# Substitutions in a minibinder designed against a Streptomyces RloB family protein

Target sequence: MSRHGKPLGRRAQSKPPNKKILVFFEGEVTERLYINGLRRMLRGHPITIDPGNSNGEPLSLVNSAIKRAKEVRSGDAYDDVWCLFDVETPPHGSLKPALSLASKNKISCAVSNPCFELWLLLHATPHNRYMTTSDMIKIAEKKLPSYTGKSFKFEEFEPNIGKALERAIELEKKFDPGEQIQKKNPSTSMWKFIQMLQEGGGISFASQD

Starting binder, 73 residues: HHHMSPEEQAAQLIAQLMEAAREVRREERRSRSSRGGPSSRRGREARRRAERLLRQLVERGIDPYEIEEALLN

Predicted structure:
């Protein structure tokens, strides 16, 4: 099936995007590539991601997201605001203040312990063993064919987002409900972010069976 | 020429890990208020040292979740 460059009105009943999501992540190449891949999958769906980033640590990131959300006119307000960040090993000193500030400002967090590469790894295989950040990156380099230098090809991950979601949910069962996020190594709540996108976009990221 | 028991060796590694973790947190605070920009080289080096120490303790059979609890203070 060929893609048209501009479907001119023949997409009858096409509506403009209904939901506008602000997504802030650390100033990493990896998260940006993944988010941009999702943005491409969401084209034509009633949800749009407006990406932003801030270097540093979780508290700075949350503050930047708050500032960006306030800069828009009320008629253009974001429907949801998300921050994506890592716990790290040792955990960020600002982790608890960042989570508290996000909660007070109705900002959702997708937190990966120890790091985002766990989420990427779950696209290829289950994983439930404690890992440092550095060890998680080494395993990602070993097991993810396109992952090198924190860069990757989104096409490697696209068919397996549903599997990653299932594996992340299953992994969370290892920990007691209510356990502090910094103690949940390994875990990632990226599956909550993906579910939000599926619901808001009317799309399934499941494998093309 | 100290002879340290395995328990004393572990306690020394834990002390070193806690100092490295404090340095990581200190450098993160400086980065937030610094005009110099992103994370410092000193902070990155402290994090790498902390991870090596953490790995050594886990390899010695120490429960990583107990180590993580100590680091939260």
């Amino acid at each position: 099936m060929s893609r048209h460059g501009k479907p001119l009105g023949r997409r009858a009943q096409s509506k403009p995007p209904n939901k506008k999501i602000l997504v802030f992540f650390e100033g990493e190449v990896t998260e940006r590539l993944y988010i941009n891949g999702l943005r491409r999958m969401l084209r034509g769906h009633p949800i749009t991601i407006d990406p932003g980033n801030s270097n540093g640590e979780p508290l700075s990131l949350v503050n930047s997201a708050i500032k960006r959300a306030k800069e828009v006119r009320s008629g253009d307000a974001y429907d949801d605001v998300w921050c994506l960040f890592d716990v790290e090993t040792p955990p960020h000193g600002s982790l608890k203040p960042a989570l508290s500030l996000a909660s007070k400002n109705k900002i959702s967090c997708a937190v990966s312990n120890p790091c985002f590469e766990l989420w990427l790894l779950l696209h290829a295989t289950p994983h439930n063993r404690y890992m440092t950040t550095s060890d998680m990156i080494k395993i990602a380099e070993k097991k993810l064919p396109s992952y090198t230098g924190k860069s990757f090809k989104f096409e490697e991950f696209e068919p397996n987002i549903g599997k990653a979601l299932e594996r992340a949910i299953e992994l969370e069962k290892k920990f007691d409900p209510g356990e502090q996020i910094q103690k949940k190594n390994p875990s990632t709540s990226m599956w909550k972010f993906i579910q939000m996108l599926q619901e808001g976009g009317g799309i399934s990221f499941a494998s093309q069976d | 020429h100290h002879h340290m028991s395995p328990e004393e060796q572990a306690a020394q590694l834990i002390a070193q890990l806690m100092e490295a973790a404090r340095e990581v947190r200190r450098e993160e605070r400086r980065s937030r208020s610094s005009r110099g920009g992103p994370s410092s080289r000193r902070g990155r080096e402290a994090r790498r040292r902390a991870e090596r120490l953490l790995r050594q303790l886990v390899e010695r059979g120490i429960d990583p979740y107990e180590i993580e609890e100590a680091l939260l203070n």

The site consists mainly of target loops, including Glu88 to Gly93, Tyr130 and Thr132, and Asn185, with helical residues such as Ser134, Asp135 and Lys183. Binder helix 1 faces the target's Pro90 to Gly93, helix 2 reaches from its Glu88 to Asp135, and helix 3 lies against its Tyr130 and Lys183.

All structures and binding effects are computed estimates and await experimental testing. Each design is compared with the template, the best sequence up to that point. Residues belong to the binder unless assigned to the target.

## Arg47 to Ala, Glu69 to Gln

With alanine in place of Arg47 and glutamine in place of Glu69, predicted binding is weaker. Arg47 packs against target Glu88 and hydrogen-bonds to the backbone of target Thr89 and Pro90, which alanine only grazes. Neutral Gln69 gives up a salt bridge to target Lys183. Either loss could be responsible.

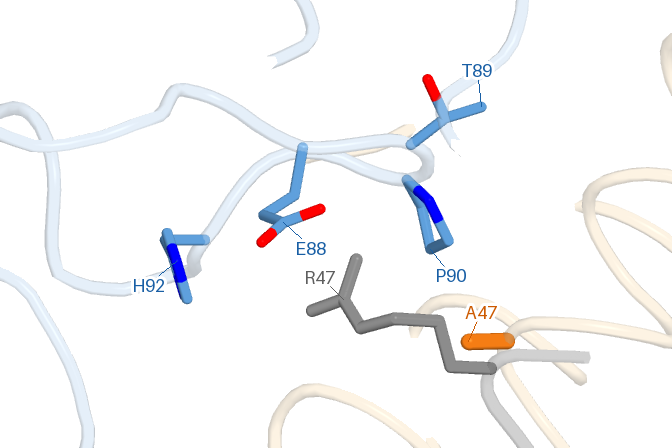
Alanine in place of Arg47 near target Thr89 and Pro90, with the old side chain gray, the new one orange and target residues blue. The close-ups each come from a single predicted structure, whose polar contacts are dashed; only those that persist from model to model count as bonds in the text.

## Glu28 to Arg, Arg55 to Gln

Arginine in place of Glu28 and glutamine in place of Arg55 give a large predicted loss. No reliable binding arrangement emerges. In the template, Glu28 hydrogen-bonds to target His92 and the backbone of target Gly93, while Arg55 pairs with target Asp135. The substitutions reverse one charge and remove the other.

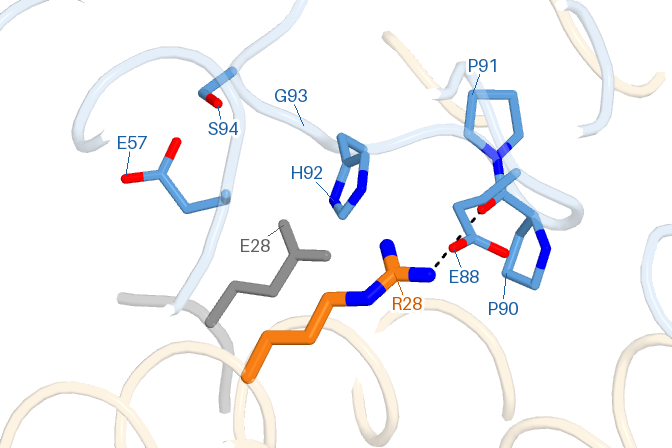
Arginine in place of Glu28, with target His92 and Gly93.

## Glu28 to Asn, Glu51 to Thr

Asparagine in place of Glu28 with threonine in place of Glu51 is computed to be highly unfavorable, and the binder's placement becomes uncertain. Glu51, in helix 2, hydrogen-bonds to target Thr89, Ser134 and the backbone at Thr133 and Ser134. Both replacements are shorter and may not reach their partners.

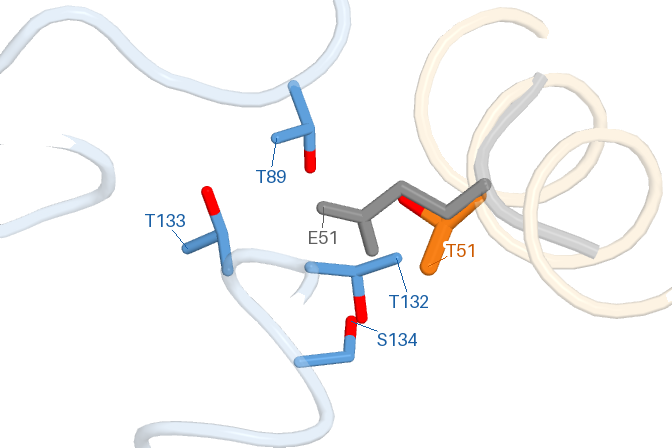
Threonine in place of Glu51, overlaid on the template's pose near target Thr89 and Ser134.

## Arg47 to His

Histidine in place of Arg47 leaves predicted binding about the same. It loses the backbone hydrogen bond to target Thr89 but keeps the one to target Pro90, and packs against both that proline and target Glu88. Packing and a hydrogen-bond donor apparently suffice here. The template is retained.

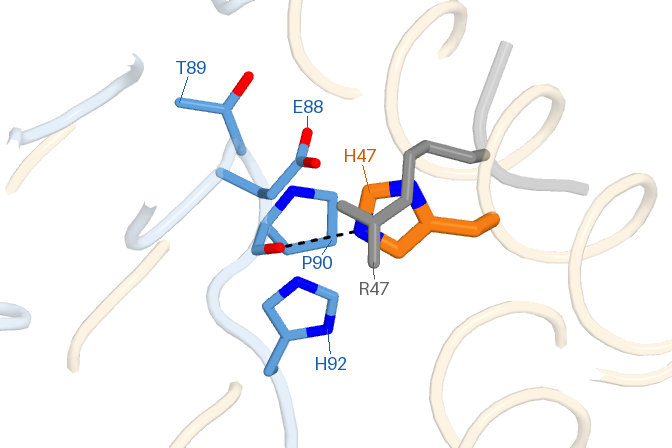
Histidine in place of Arg47, with target Glu88 and Pro90.

## Ala21 to Val, Glu51 to Gln

For valine in place of Ala21 and glutamine in place of Glu51, the predicted effect is neutral. Valine rests on target Pro90, as alanine does. Glutamine matches glutamate's length and still hydrogen-bonds to target Thr89 and Ser134, suggesting that polar reach matters more than charge. Neither is carried forward.

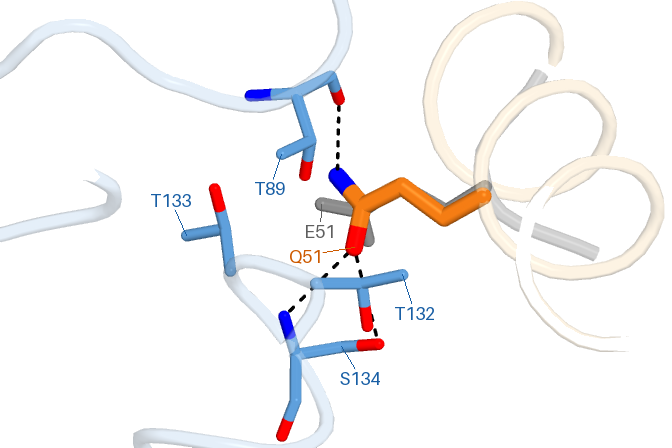
Glutamine in place of Glu51, with target Thr89 and Ser134.

## Leu54 to Gly

Glycine in place of Leu54 is predicted to weaken binding greatly, leaving no dependable model of the complex. Leucine only brushes target Thr89, Tyr130 and Thr132, so lost contacts explain little. Glycine may instead destabilize helix 2 or leave a cavity.

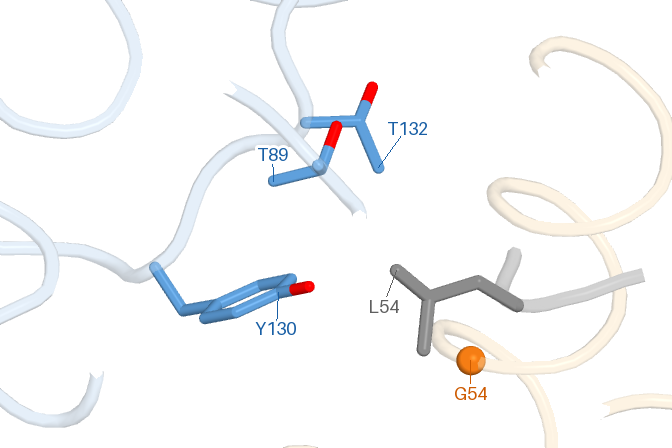
Glycine in place of Leu54, with target Tyr130 and Thr132.

## Glu51 to Lys, Tyr65 to Phe

Predicted binding is far weaker with lysine in place of Glu51 and phenylalanine in place of Tyr65. The docking is unresolved. Lysine cannot accept hydrogen bonds as glutamate does, and phenylalanine lacks the hydroxyl available for bonding to target Lys174 and the backbone of target Asn185.

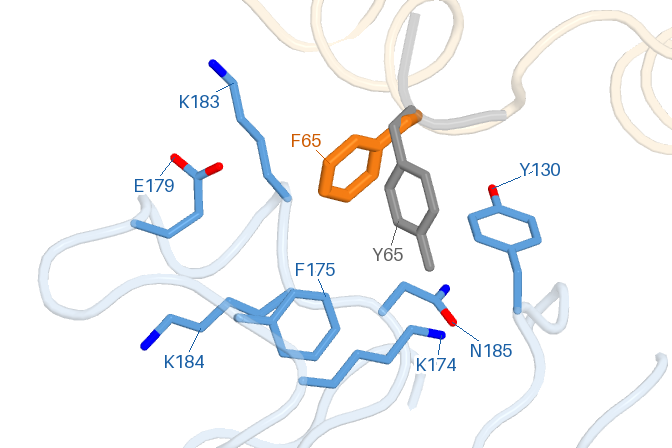
Phenylalanine in place of Tyr65, overlaid on the template's pose near target Lys174 and Asn185.

## Arg55 to Pro, Glu69 to Gln

Proline in place of Arg55 and glutamine in place of Glu69 have a strongly negative predicted effect, with no well-defined complex. Together they remove the charges that pair with target Asp135 and Lys183. Proline may also distort helix 2.

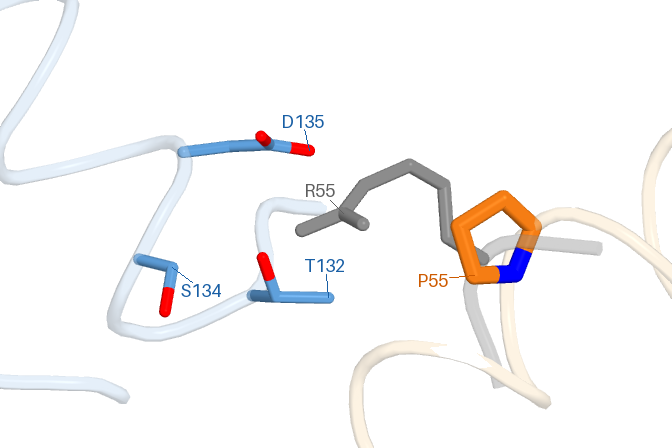
Proline in place of Arg55, with target Asp135.

## Glu51 to Asp, Leu71 to Phe

A large predicted loss follows from aspartate in place of Glu51 and phenylalanine in place of Leu71. The binder cannot be positioned reliably. Aspartate keeps the charge but shortens the reach toward target Ser134, while phenylalanine adds bulk in helix 3 where leucine skims target Pro90.

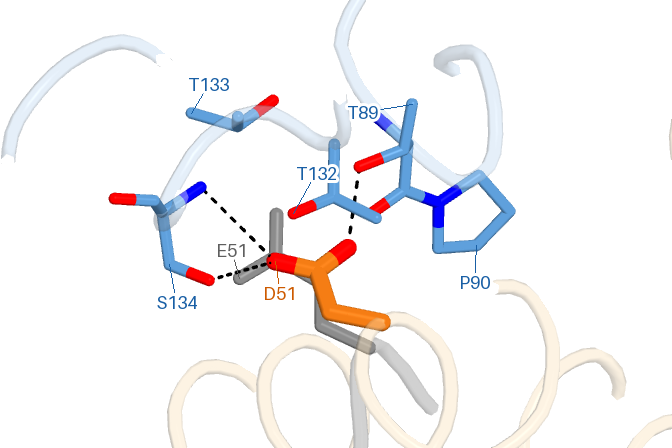
Aspartate in place of Glu51, with target Thr89 and Ser134.

## Leu54 to Ile

Isoleucine in place of Leu54 is predicted to strengthen binding. A glancing contact becomes packing against target Thr132, perhaps because the branched side chain fits better. Val24 and Leu71 also settle against target Pro90, although Tyr65 loses contacts with target Tyr130 and Asn185. This design becomes the template.

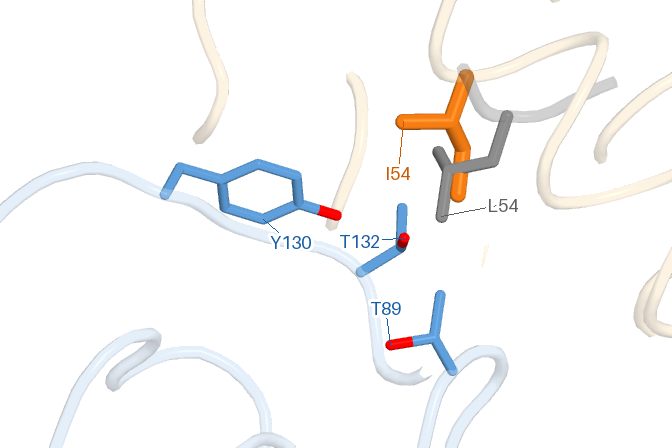
Isoleucine in place of Leu54, with target Thr132.

## Glu51 to Asp, Leu72 to Tyr

With aspartate in place of Glu51 and tyrosine in place of Leu72, predicted binding is much weaker. Aspartate keeps a hydrogen bond to target Ser134 but loses those to its backbone and to target Thr132. Tyrosine stays against target Gln182 and trades target Lys183 for Pro91 and Lys96. The thinner network at position 51 is a plausible cause, though not isolated.

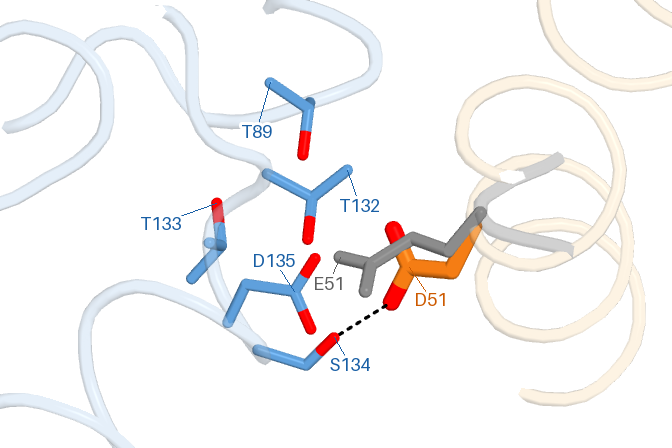
Aspartate in place of Glu51, with target Thr132 and Ser134.

## Arg47 to Asn, Tyr65 to Trp

Asparagine in place of Arg47 with tryptophan in place of Tyr65 is computed to be very unfavorable, yielding no trustworthy pose. Asparagine may be too short to bond to the backbone of target Thr89 and Pro90. Tyr65 makes little contact in this template, but a larger ring could be hard to accommodate.

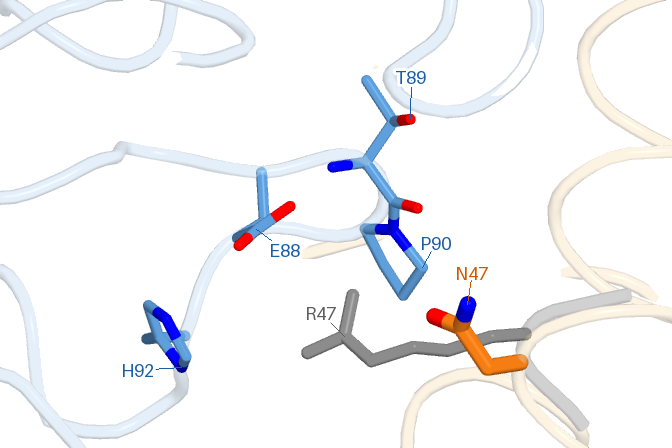
Asparagine in place of Arg47, with target Thr89 and Pro90.

## Glu51 to Val

Valine in place of Glu51 causes a large predicted loss on its own, and the binder's position is unresolved. This short, nonpolar side chain cannot supply glutamate's hydrogen bonds to target Thr132 and Ser134, which points to that network as an anchor.

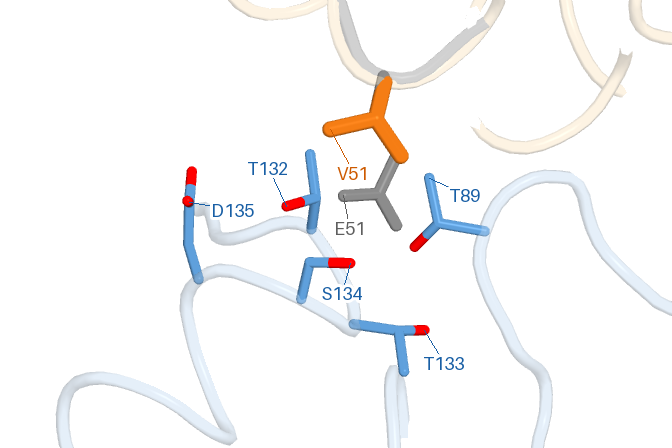
Valine in place of Glu51, overlaid on the template's pose near target Thr132 and Ser134.

## Gly43 to Leu, Arg48 to Leu

Leucine in place of both Gly43 and Arg48 gives a predicted gain. The contacts do not readily explain it: neither original residue engages the target steadily, Leu43 does not either, and Leu48 only brushes target Ser134. Glu51 adds packing on target Thr89, while helix 1 loses contacts, including Glu28's hydrogen bond to target His92. Replacing glycine might stabilize helix 2. Both leucines enter the template.

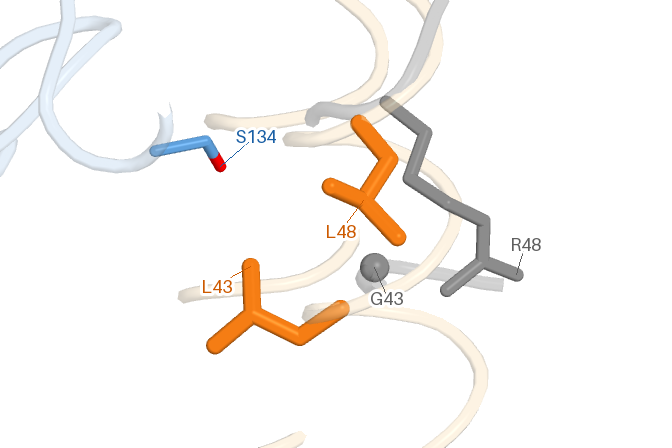
Leucines in place of Gly43 and Arg48, with target Ser134.

## Glu28 to Lys

Lysine in place of Glu28 is predicted to weaken binding sharply, with no credible docking. Glutamate packs against target His92 and hydrogen-bonds to the backbone of target Gly93. Lysine, like arginine earlier, offers donors and positive charge where this loop seems to need an acceptor.

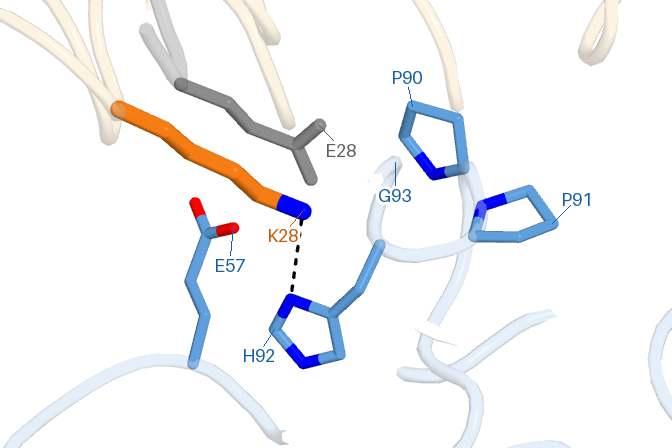
Lysine in place of Glu28, with target His92 and Gly93.

## Glu51 to Ser

For serine in place of Glu51, the predicted effect is strongly negative, and the complex is poorly defined. Serine is polar but probably too short to span target Thr89, Thr132 and Ser134 as glutamate does.

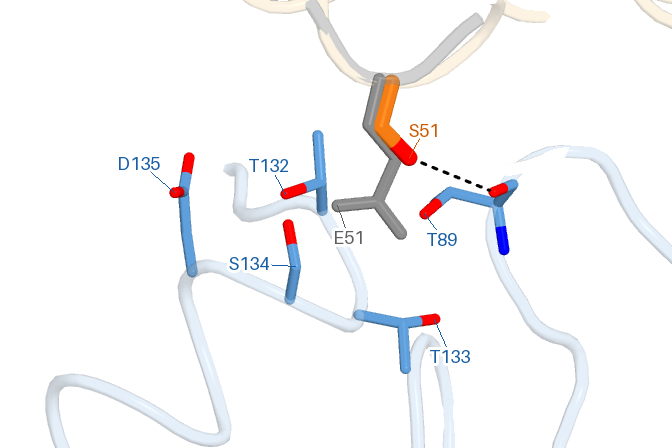
Serine in place of Glu51, with target Thr132 and Ser134.

## Arg55 to His, Glu68 to Met

Histidine in place of Arg55 with methionine in place of Glu68 is computed to be favorable. Histidine exchanges the salt bridge to target Asp135 for a hydrogen bond, packs against it and target Thr132, and may relieve repulsion from target Lys138. Flexible, nonpolar methionine keeps the packing on target Tyr130 and Lys183 and adds Asn185. Glu28 regains its bond to target His92, while Ile54 packs less closely. Either substitution could account for the gain, and both join the template.

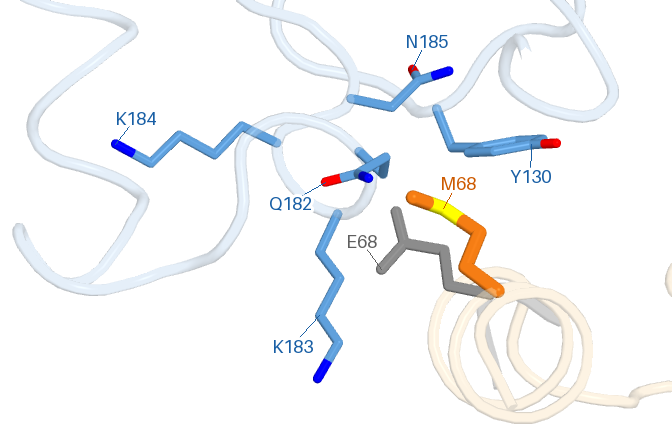
Methionine in place of Glu68, with target Tyr130, Lys183 and Asn185.

## Arg49 to His, Ile54 to Ala

Predicted binding is far weaker with histidine in place of Arg49 and alanine in place of Ile54. Position 49 has no lasting target contact either way, and alanine loses isoleucine's light touch on target Thr89, Tyr130 and Thr132. The binder shifts, pulling His55 from target Thr132 and Pro64 from target Tyr130. As with glycine, missing bulk at position 54 may be responsible.

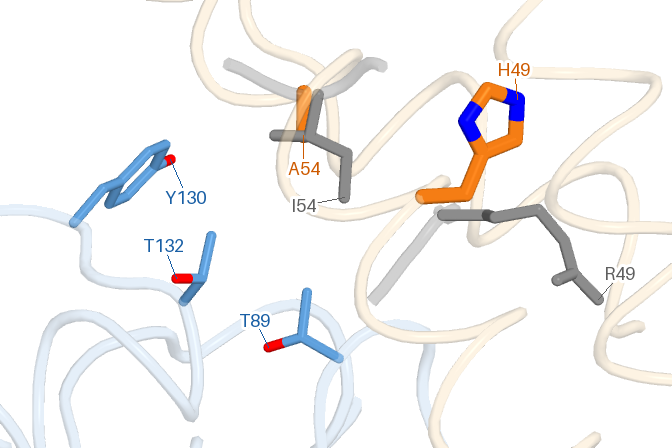
Alanine in place of Ile54 and histidine in place of Arg49, with target Tyr130 and Thr132.

## Final design and requirements of the site

The best design carries Leu43, Leu48, Ile54, His55 and Met68. Its predicted binding is much stronger than that of the starting binder, and its interface is modelled with confidence.

Final sequence: HHHMSPEEQAAQLIAQLMEAAREVRREERRSRSSRGGPSSRRLREARLRAERLIHQLVERGIDPYEIMEALLN

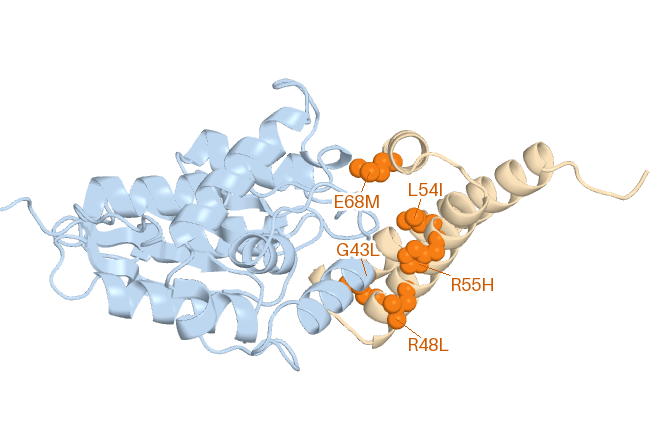
The final complex, with the target pale blue, the binder pale orange and substituted side chains as orange spheres.

The predictions favor hydrogen bonding with sufficient reach: glutamate, or possibly glutamine, at position 51 for target Thr132 and Ser134, glutamate at 28 for target His92 and Gly93, and arginine or histidine at 47 for the backbone at target Pro90. They also favor a bulky aliphatic residue at 54, preferably isoleucine. His55 facing target Asp135 and Met68 against target Tyr130 are supported as a pair, as are Leu43 and Leu48. Tyr65 and Glu69 retain polar contacts with target Lys174 and Lys183, though neither is tested alone. The substitutions to avoid, on these predictions, are short or nonpolar side chains at 51, positive charge at 28 and small residues at 54.